Substitutions on a Binder for a Response Regulator Receiver Domain

The binder covers a mixed patch of its target, a response regulator receiver protein from Rhodobacterales: acidic, oily and basic residues lie side by side there. Receiver domains are signaling modules that typically accept a phosphoryl group on a conserved aspartate.

Target sequence: MALTKIYAIDDDMLDRKMLQRVVERSGKVNSLELYSYAESAIEELERCDRLPELILLDINMPRMNGFEFLEIVDEKLSQAQPPVKVALLTTSSNPADARKAESFASVGWFLSKPLGRDMLDQLVSEFS
Starting design, a minibinder of 80 residues: MPARRRRLSPETRRLLRESFRITERYAERNGPASGREAMDQLLADGVPLIDPEEKLDYSEEEWDEILDIMAEVYYERERQ

Predicted structure:
């Protein structure tokens, strides 16, 4: 099973490199688009012809954090055909963050960084 | 490219591991938004850390080693 397109939004170069390595080694994603800033991903979502199937979204980012990103795009993502799903990524489990994540219809997962191969495989399997 | 593959020295590996550990503990304690932000703050405070982003000419093999070290530190944290 393979996803056609995913986005990853994370301001940390090392985390992006780790994610890129995990995704590439999986062979289960045809296209990965990496964004350092949430605003850049919003611009692409607004102009692209084809939405991603999954967005891997870091919570803690400068300027616009992951929750602020979702406040802007959640309705668009959840109402898309097919819906765009979001997996939120964090370095620590904060119960308040977990509760806030539940308020967004597009969010299907709240996960710890780094995203490992087994978790990526599980995420991909849920799209079949 | 040289015929020999470049690898991180044992000293560099040790310093990277320690740097990732210090950064992780700082983020856990103080709640900075990201690992990048924690590293930047610690460097600004004068903590002697190795920042892999300051040297962009690592080989592919060296980057794999850096990423392996980072993953090892993250898994250590999850076990505690």
């Amino acid at each position: 099973m393979a996803l056609t397109k995913i986005y990853a939004i994370d301001d940390d170069m090392l985390d992006r490199k780790m994610l890129q390595r995990v995704v590439e080694r999986s062979g289960k994603v045809n296209s990965l688009e990496l964004y350092s800033y949430a605003e850049s991903a919003i611009e692409e979502l607004e102009r692209c012809d084809r939405l991603p199937e999954l967005i891997l979204l870091d919570i803690n980012m400068p300027r616009m954090n992951g929750f602020e990103f979702l406040e802007i795009v959640d309705e668009k993502l959840s109402q898309a055909q097919p819906p765009v799903k979001v997996a939120l990524l964090t370095t620590s489990s904060n119960p308040a963050d977990a509760r806030k994540a539940e308020s967004f219809a597009s969010v299907g997962w709240f996960l710890s960084k780094p995203l490992g191969r087994d978790m990526l495989d599980q995420l991909v399997s849920e799209f079949s | 490219m040289p015929a020999r593959r470049r690898r991180l020295s044992p000293e560099t590996r040790r310093l990277l591991r320690e740097s990732f550990r210090i950064t992780e503990r700082y983020a856990e304690r103080n709640g900075p938004a990201s690992g990048r932000e924690a590293m930047d703050q610690l460097l600004a405070d004068g903590v002697p850390l190795i920042d892999p982003e300051e040297k962009l000419d690592y080989s592919e093999e060296e980057w794999d080693e850096i990423l392996d070290i980072m993953a090892e530190v993250y898994y250590e944290r999850e076990r505690q």

On the target, the acids D12 and D15 sit near the oily residues M13, L14 and M18. Next to them is a basic stretch, K17, R21 and R25, and at the edge are T91 and P114. The binder meets this patch mostly with its third helix. There W63, L67 and M70 supply oily contact, while D64 and D68 form salt bridges (attractions between opposite charges) with the target's R21. Every structure and every binding effect described here is computed, not measured.

R5->G means that the binder's arginine 5 becomes glycine. Each design is made from the running best and compared with it.

1. Q: The substitution is R5->G, in the loop before the first helix. R5 has no steady contact with the target. What does losing its charged side chain do?

A: The design is predicted to be tolerated, scoring about level with the running best, which stays as it was. G5 has no steady target contact either. That probably explains the small effect: there was no interaction here to lose.

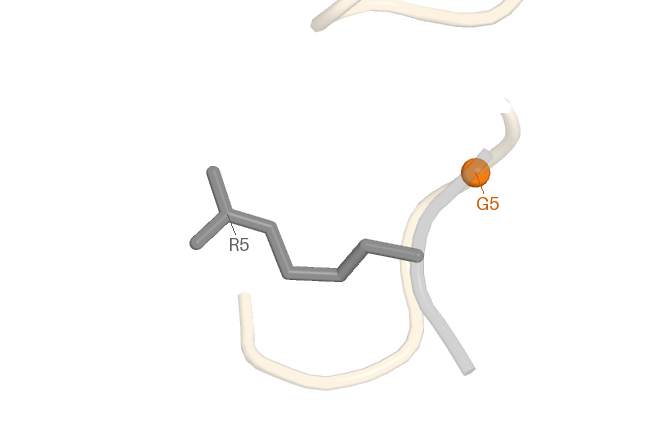
Close-up of R5->G, with the old side chain gray and the new one orange; target residues are blue in these views, but none is close enough to be drawn here. Only one of the repeated predictions is pictured each time, with dashes for its possible hydrogen bonds; a bond that most other predictions lack is treated as absent in the text.

2. Q: Three substitutions come together: G35->D and D40->E in helix 2, and E78->R in helix 3. G35 lightly touches the target's D12, D40 has no steady contact, and E78 grazes the target's S112 and K113. How does the set fare?

A: It is a far poorer predicted binder, and the running best is kept. The model gives no trustworthy placement for this design, so its new contacts can't be read. G35->D puts a negative charge near the acidic D12, which may hurt, but the set doesn't isolate it.

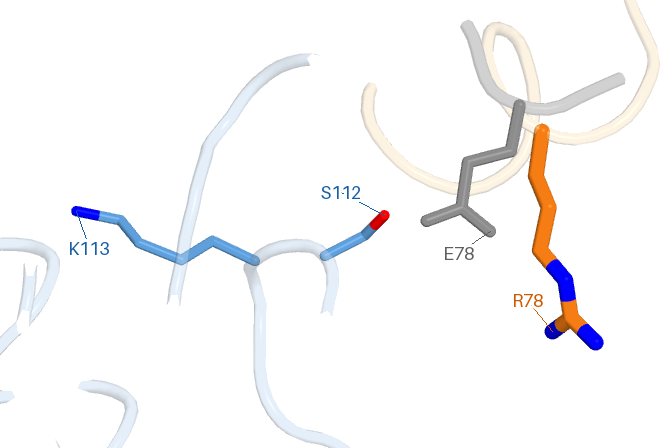
Close-up of E78->R, with the variant laid onto the earlier design's pose, beside the target's S112 and K113.

3. Q: Now A33->M, in the loop before helix 2, joins W63->E and D68->N in helix 3. A33 has no steady contact. W63 lies against the target's M13, L14 and K17, and D68 forms a salt bridge with the target's R21. What follows?

A: Computed binding goes down by a large margin, so nothing is carried forward. The binder's placement is too uncertain to list new contacts. Glutamate can't replace the broad aromatic surface of W63, and asparagine lacks the charge of D68. Either loss could contribute.

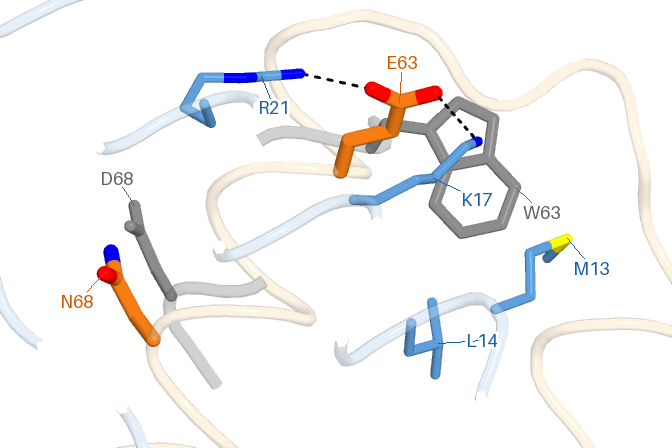
Close-up of W63->E and D68->N near the target's M13, L14, K17 and R21.

4. Q: Four substitutions are combined: A33->G, S34->A and L56->Y in loops, and R77->L in helix 3. A33 has no steady contact, S34 and L56 only brush the target's D11 and M13 respectively, and the side chain of R77 hydrogen-bonds to the backbone of the target's T91. Is the set an improvement?

A: No, the design is inferior by the score, and the running best stands. With no reliable pose, the fate of each contact is unknown. Leucine has no polar group to replace the hydrogen bond of R77, which may be part of the cost, though any of the four could matter.

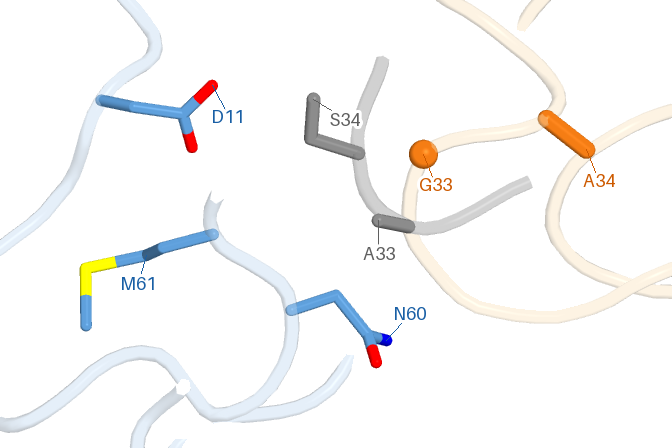
Close-up of A33->G and S34->A, with the variant laid onto the earlier design's pose, near the target's D11, N60 and M61.

5. Q: A single substitution, E78->V, replaces an acid near the end of helix 3 with a small oily residue. E78 makes only slight contact with the target's S112 and K113. How much does it matter?

A: A great deal, by the prediction: the substitution is strongly damaging, and E78 is kept. The model doesn't settle on a dependable pose. Because E78 touched the target so lightly, the contacts don't explain a drop of this size.

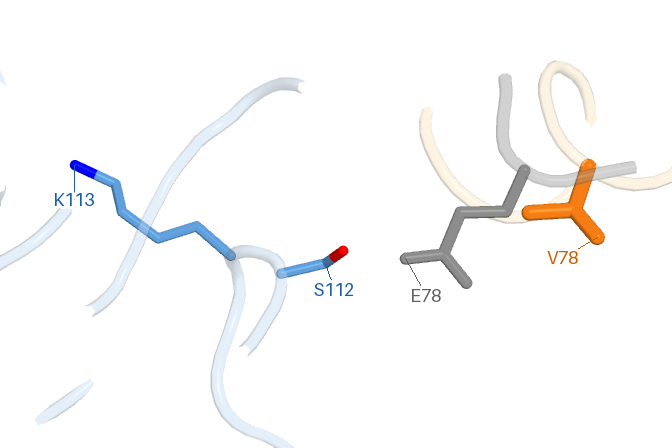
Close-up of E78->V, with the variant laid onto the earlier design's pose, beside the target's S112 and K113.

6. Q: Three helix 3 residues change: L67->A, D68->E and R77->E. L67 rests on the target's K17, M18 and R21, D68 forms a salt bridge with R21, and R77 hydrogen-bonds to the backbone of T91. What is the result?

A: Predicted binding is much weaker, and the running best remains. The new contacts can't be given with any confidence. Alanine is much smaller than leucine and probably gives up contact at 67. R77->E also reverses a charge, so the blame can't be assigned.

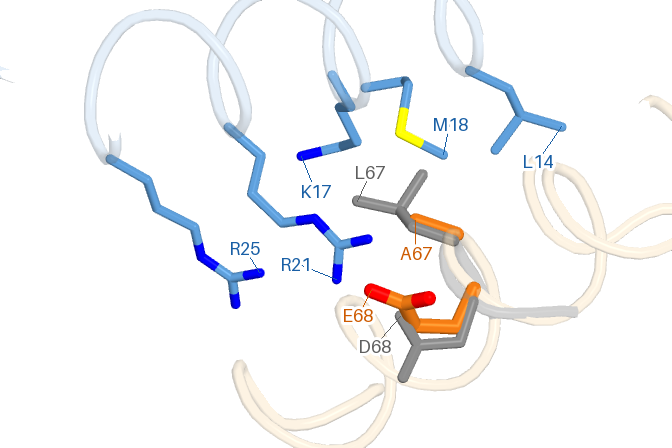
Close-up of L67->A and D68->E, with the variant laid onto the earlier design's pose, near the target's L14, K17, M18, R21 and R25.

7. Q: S34->G, in the loop before helix 2, is paired with L67->D and A71->M in helix 3. S34 is only lightly in touch with the target's D11, L67 covers K17, M18 and R21, and A71 just reaches M18. Does the new mix suit the patch?

A: It is a far poorer predicted binder and is set aside. No firm pose emerges. Aspartate could attract the basic K17 and R21, but it is small and polar, so it likely makes a poor partner for the oily M18. The other two substitutions may also contribute.

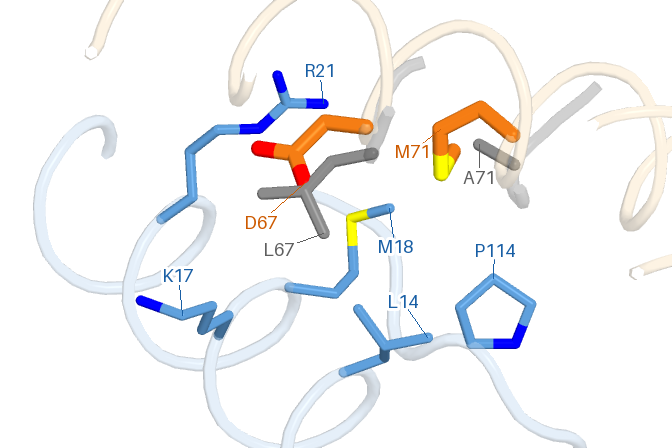
Close-up of L67->D and A71->M, with the variant laid onto the earlier design's pose, near the target's L14, K17, M18, R21 and P114.

8. Q: The substitutions are A33->F, P52->V and E53->M in loops, and A71->Y in helix 3. A33 has no steady contact and P52 sits on the target's L14. E53 leans on M13 but brings its negative charge close to D12, and A71 slightly touches M18. What happens?

A: The design is inferior by the score, and the running best is unchanged. Its interface can't be read reliably. Two small alanines become large aromatics, and crowding is a possible cause, but the set doesn't show which substitution is at fault.

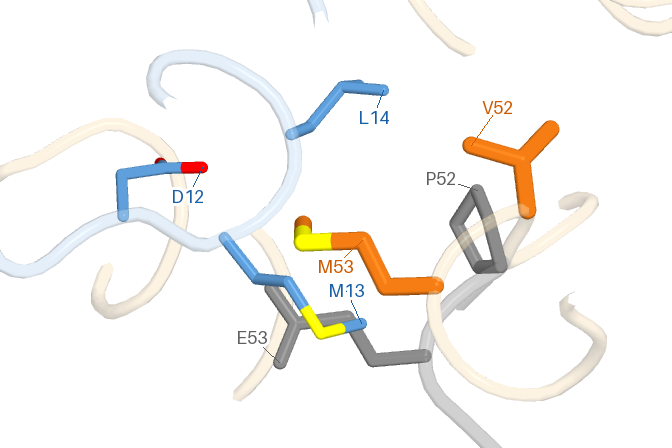
Close-up of E53->M and P52->V near the target's D12, M13 and L14.

9. Q: Here E53->D, in the loop before helix 3, comes with I66->R and Y74->R in that helix. E53 rests on the target's M13 and lies close to the like-charged D12. I66 lightly touches L14, while Y74 hydrogen-bonds to D15 and lies against P114. Do the two new arginines help?

A: Not in this company: the design is a poorer predicted binder and isn't carried forward. The model offers no confident view of the new contacts. Arginine at 66 places a charge beside the oily L14, a plausible cost, but the three effects can't be separated.

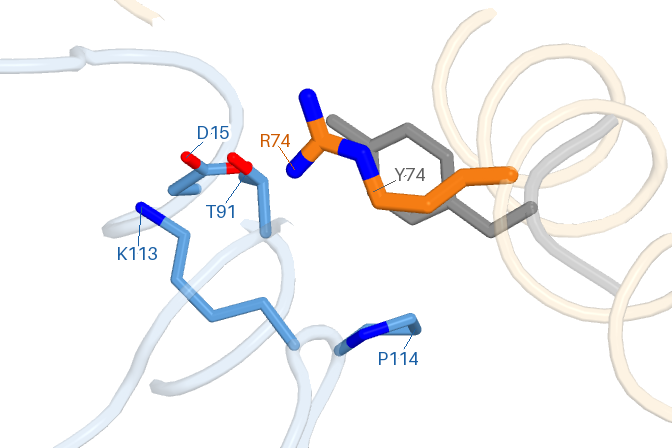
Close-up of Y74->R, with the variant laid onto the earlier design's pose, near the target's D15, T91, K113 and P114.

10. Q: R36->G in helix 2 is joined by L67->I and R77->K in helix 3. The backbone of R36 hydrogen-bonds to the target's D12. L67 lies on K17, M18 and R21, and the side chain of R77 bonds to the backbone of T91. How do these changes score?

A: Computed binding goes down sharply, and the running best holds. The pose is too unsure to interpret. Isoleucine is as oily as leucine and lysine keeps arginine's charge, so the contacts don't account for so large a loss.

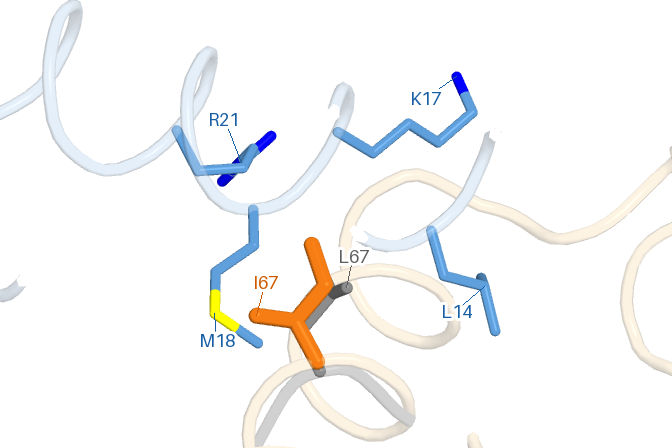
Close-up of L67->I near the target's K17, L14, M18 and R21.

11. Q: L56->M is tried alone, in the loop before helix 3. L56 makes only light contact with the target's M13. Does methionine do better?

A: The two are nearly even in predicted binding, and L56 stays. M56 does settle more firmly against M13. Both side chains are oily and similar in size, which probably explains the near tie.

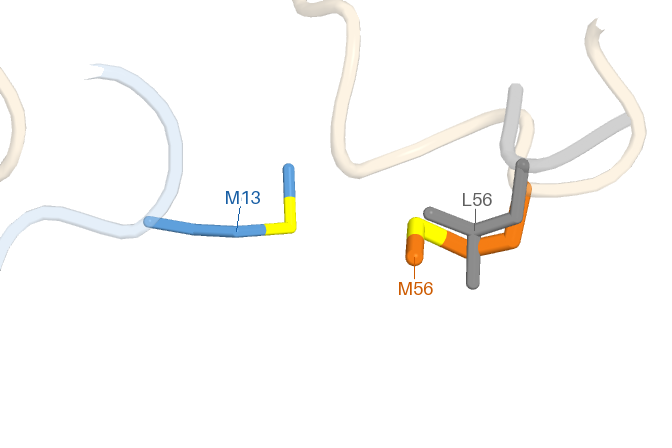
Close-up of L56->M beside the target's M13.

12. Q: Three arginines arrive together: E24->R in helix 1, M39->R in helix 2 and E78->R in helix 3. E24 and M39 have no steady target contact, and E78 grazes the target's S112 and K113. What does the added positive charge do?

A: The design is a better predicted binder and becomes the running best. R39 forms a salt bridge with D12 and lies against L14, while R24 and R78 have no steady contact. R77 loses its hydrogen bond to T91. The attraction between R39 and D12 is a likely help, though the set doesn't prove it.

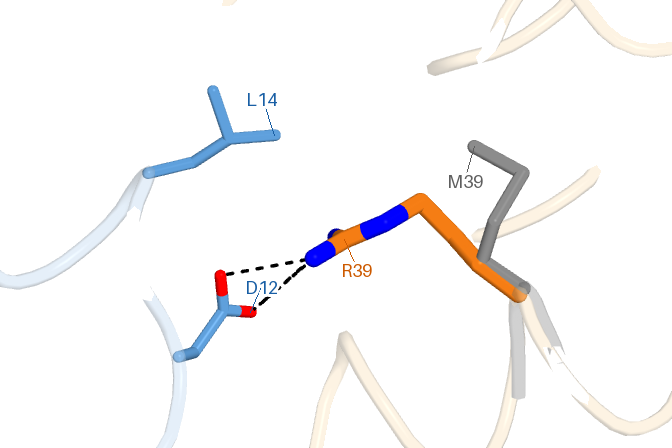
Close-up of M39->R near the target's D12 and L14.

13. Q: E53->T is made alone, in the loop before helix 3. E53 touches the target's M13 while holding a negative charge near D12. What does a small, neutral residue change?

A: Predicted binding is stronger, and T53 is carried forward. It rests on both M13 and L14. R36 gains a salt bridge with the target's D11, while L56 loses its contact with M13. Removing the repulsion between like charges at D12 is the likely reason.

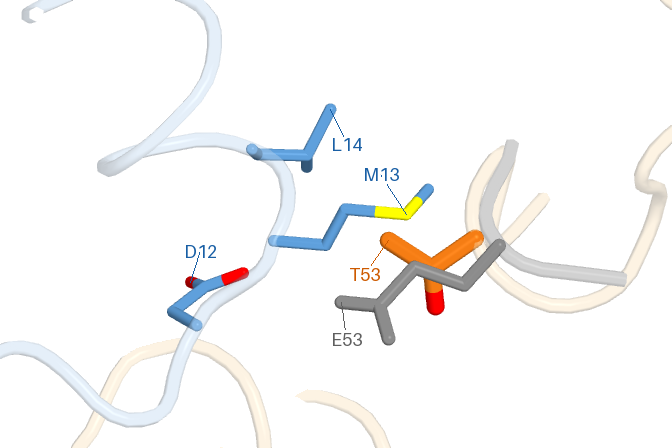
Close-up of E53->T near the target's D12, M13 and L14.

14. Q: R78->K swaps one positive residue for another near the end of helix 3. In the running best, the side chain of R78 hydrogen-bonds to the backbone of the target's P114. Is lysine an equal?

A: Roughly, yes: the substitution is predicted to be tolerated, with no clear gain, so R78 remains. K78 has no steady target contact. The lost hydrogen bond seems to count for little here, perhaps because the positive charge is kept.

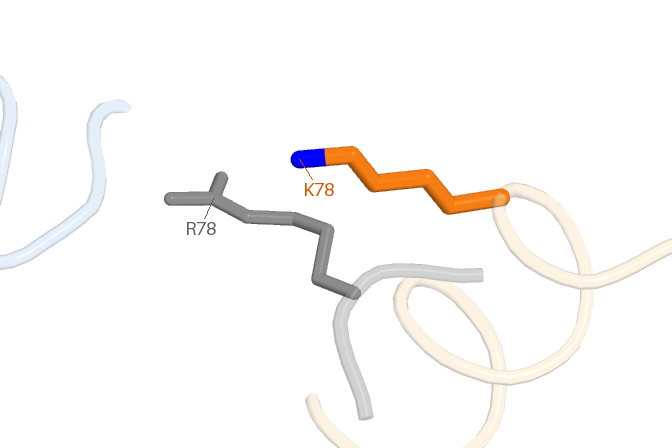
Close-up of R78->K, with the old binder laid onto the new pose; no target residue is close enough to be drawn.

15. Q: R36->V in helix 2 is combined with M70->K and Y75->E in helix 3. R36 has a salt bridge with the target's D11, and a backbone hydrogen bond to D12, which it also lies against. M70 rests on L14 and M18, and Y75 has no steady contact. What does this exchange bring?

A: The design is superior by the score, by a large margin, and is the new running best. K70 forms salt bridges with D12 and D15 while still covering L14 and M18. V36 touches D11 and D12, and E75 touches P114. I66 and L67 now reach L14, and Y74 hydrogen-bonds to D15. In exchange, R39 loses its contacts with D12 and L14, and W63 its contact with L14. A positive charge beside two acids is a likely reason, but the three substitutions aren't separated.

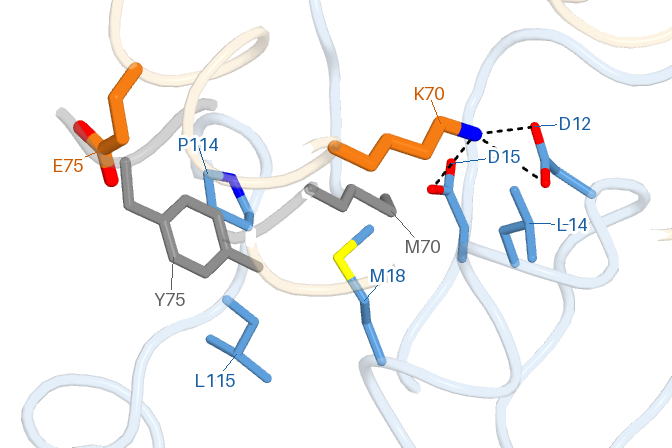
Close-up of M70->K and Y75->E near the target's D12, L14, D15, M18, P114 and L115.

16. Q: The substitutions are F20->W in helix 1, P52->A in a loop, and Y74->T and R78->P in helix 3. F20 and P52 both lie on the target's L14. Y74 hydrogen-bonds to D15 and touches D15, M18, T91, K113 and P114. The side chain of R78 bonds to the backbone of S112, K113 and P114. How does the set compare?

A: It is a far poorer predicted binder, and the running best stays. W20 still covers L14, but A52 and P78 have no steady contact, and T74 keeps only K113 and P114. D68 loses its salt bridge with R21, and D64 its backbone hydrogen bond there; E60 gains a salt bridge with R21. Threonine is smaller than tyrosine and has no aromatic ring, a likely part of the loss.

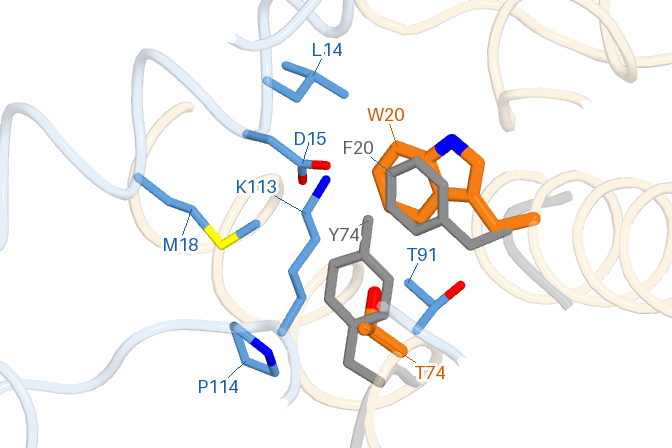
Close-up of Y74->T and F20->W near the target's L14, D15, M18, T91, K113 and P114.

17. Q: Three helix 3 residues change: L67->Q, R77->K and R78->K. L67 covers the target's L14, K17, M18 and R21. R77 hydrogen-bonds to the backbone of T91, and R78 to that of S112, K113 and P114. Can these more modest swaps hold the interface?

A: The set is predicted to be severely damaging, and it is dropped. Q67 keeps only M18, K77 just grazes S92, and K78 hydrogen-bonds to S112. E60 takes up new bonds to R21, while D64 and D68 lose theirs. Glutamine is polar and likely suits the oily part of the patch less well than leucine, though the substitutions came together.

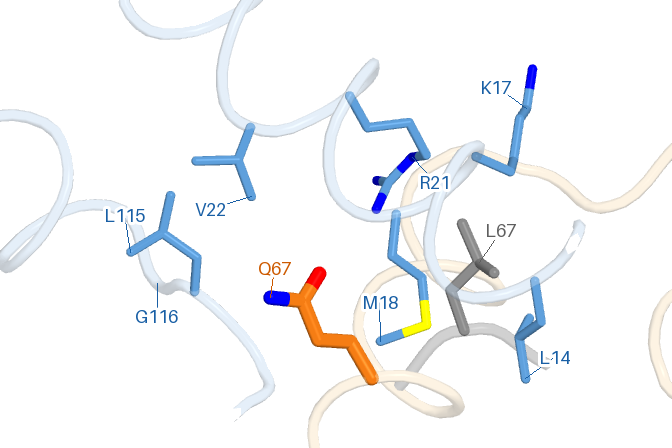
Close-up of L67->Q near the target's L14, K17, M18, R21, V22, L115 and G116.

18. Q: Four substitutions are spread widely: M1->P at the start of the chain, R29->E in helix 1, A33->T in a loop and E65->Q in helix 3. Only A33 comes near the target, lightly touching N60. Can changes like these matter?

A: The design is a better predicted binder and replaces the running best. T33 touches N60 as lightly as before, and the other three new residues have no steady contact. Elsewhere, R24 gains a hydrogen bond to the target's T91 and lies against it. The contacts don't show how the four substitutions lead to this gain.

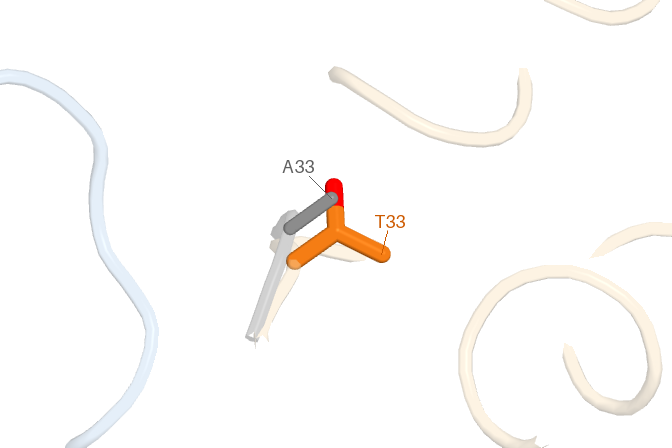
Close-up of A33->T; no target residue is close enough to be drawn.

This last design is the overall best, and it is a far better predicted binder than the starting one.

Final design: PPARRRRLSPETRRLLRESFRITRRYAEENGPTSGVEARDQLLADGVPLIDPTEKLDYSEEEWDQILDIKAEVYEERRRQ

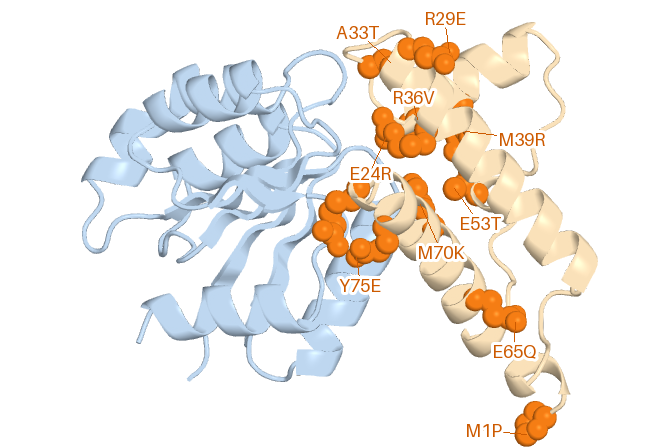
The whole final complex, with the target pale blue, the binder pale orange, and the side chains that differ from the start shown as orange spheres.

What does this target want from a binder? The predictions favor a third helix that matches its mixed chemistry. At 70, they favor a lysine, which can reach D12 and D15 and still cover L14 and M18, though it was tested only in company. At 67, they favor leucine: alanine, aspartate, isoleucine and glutamine all appear in losing sets, never alone. Tyrosine at 74 and tryptophan at 63 look worth keeping for their broad aromatic contact, with the same caution. Acids at 64 and 68 suit the basic R21; both substitutions at 68 came in losing sets, and 64 was never changed.

Near D11 and D12, the predictions favor avoiding negative charge. The clearest evidence is at 53, where threonine alone beats glutamate. Valine at 36 belongs to a winning set. Oily residues at 20, 52, 56 and 66 suit M13 and L14, and at 56 leucine and methionine score about the same.

At 78, valine alone is strongly unfavorable, while arginine and lysine are close to equal when compared directly. Arginine at 77 is less certain: every replacement sits in a losing set, yet one winning design lost its bond to T91. Finally, a residue far from the target, such as 5, may be free to change, but distant substitutions can still accompany a predicted gain that the contacts don't explain.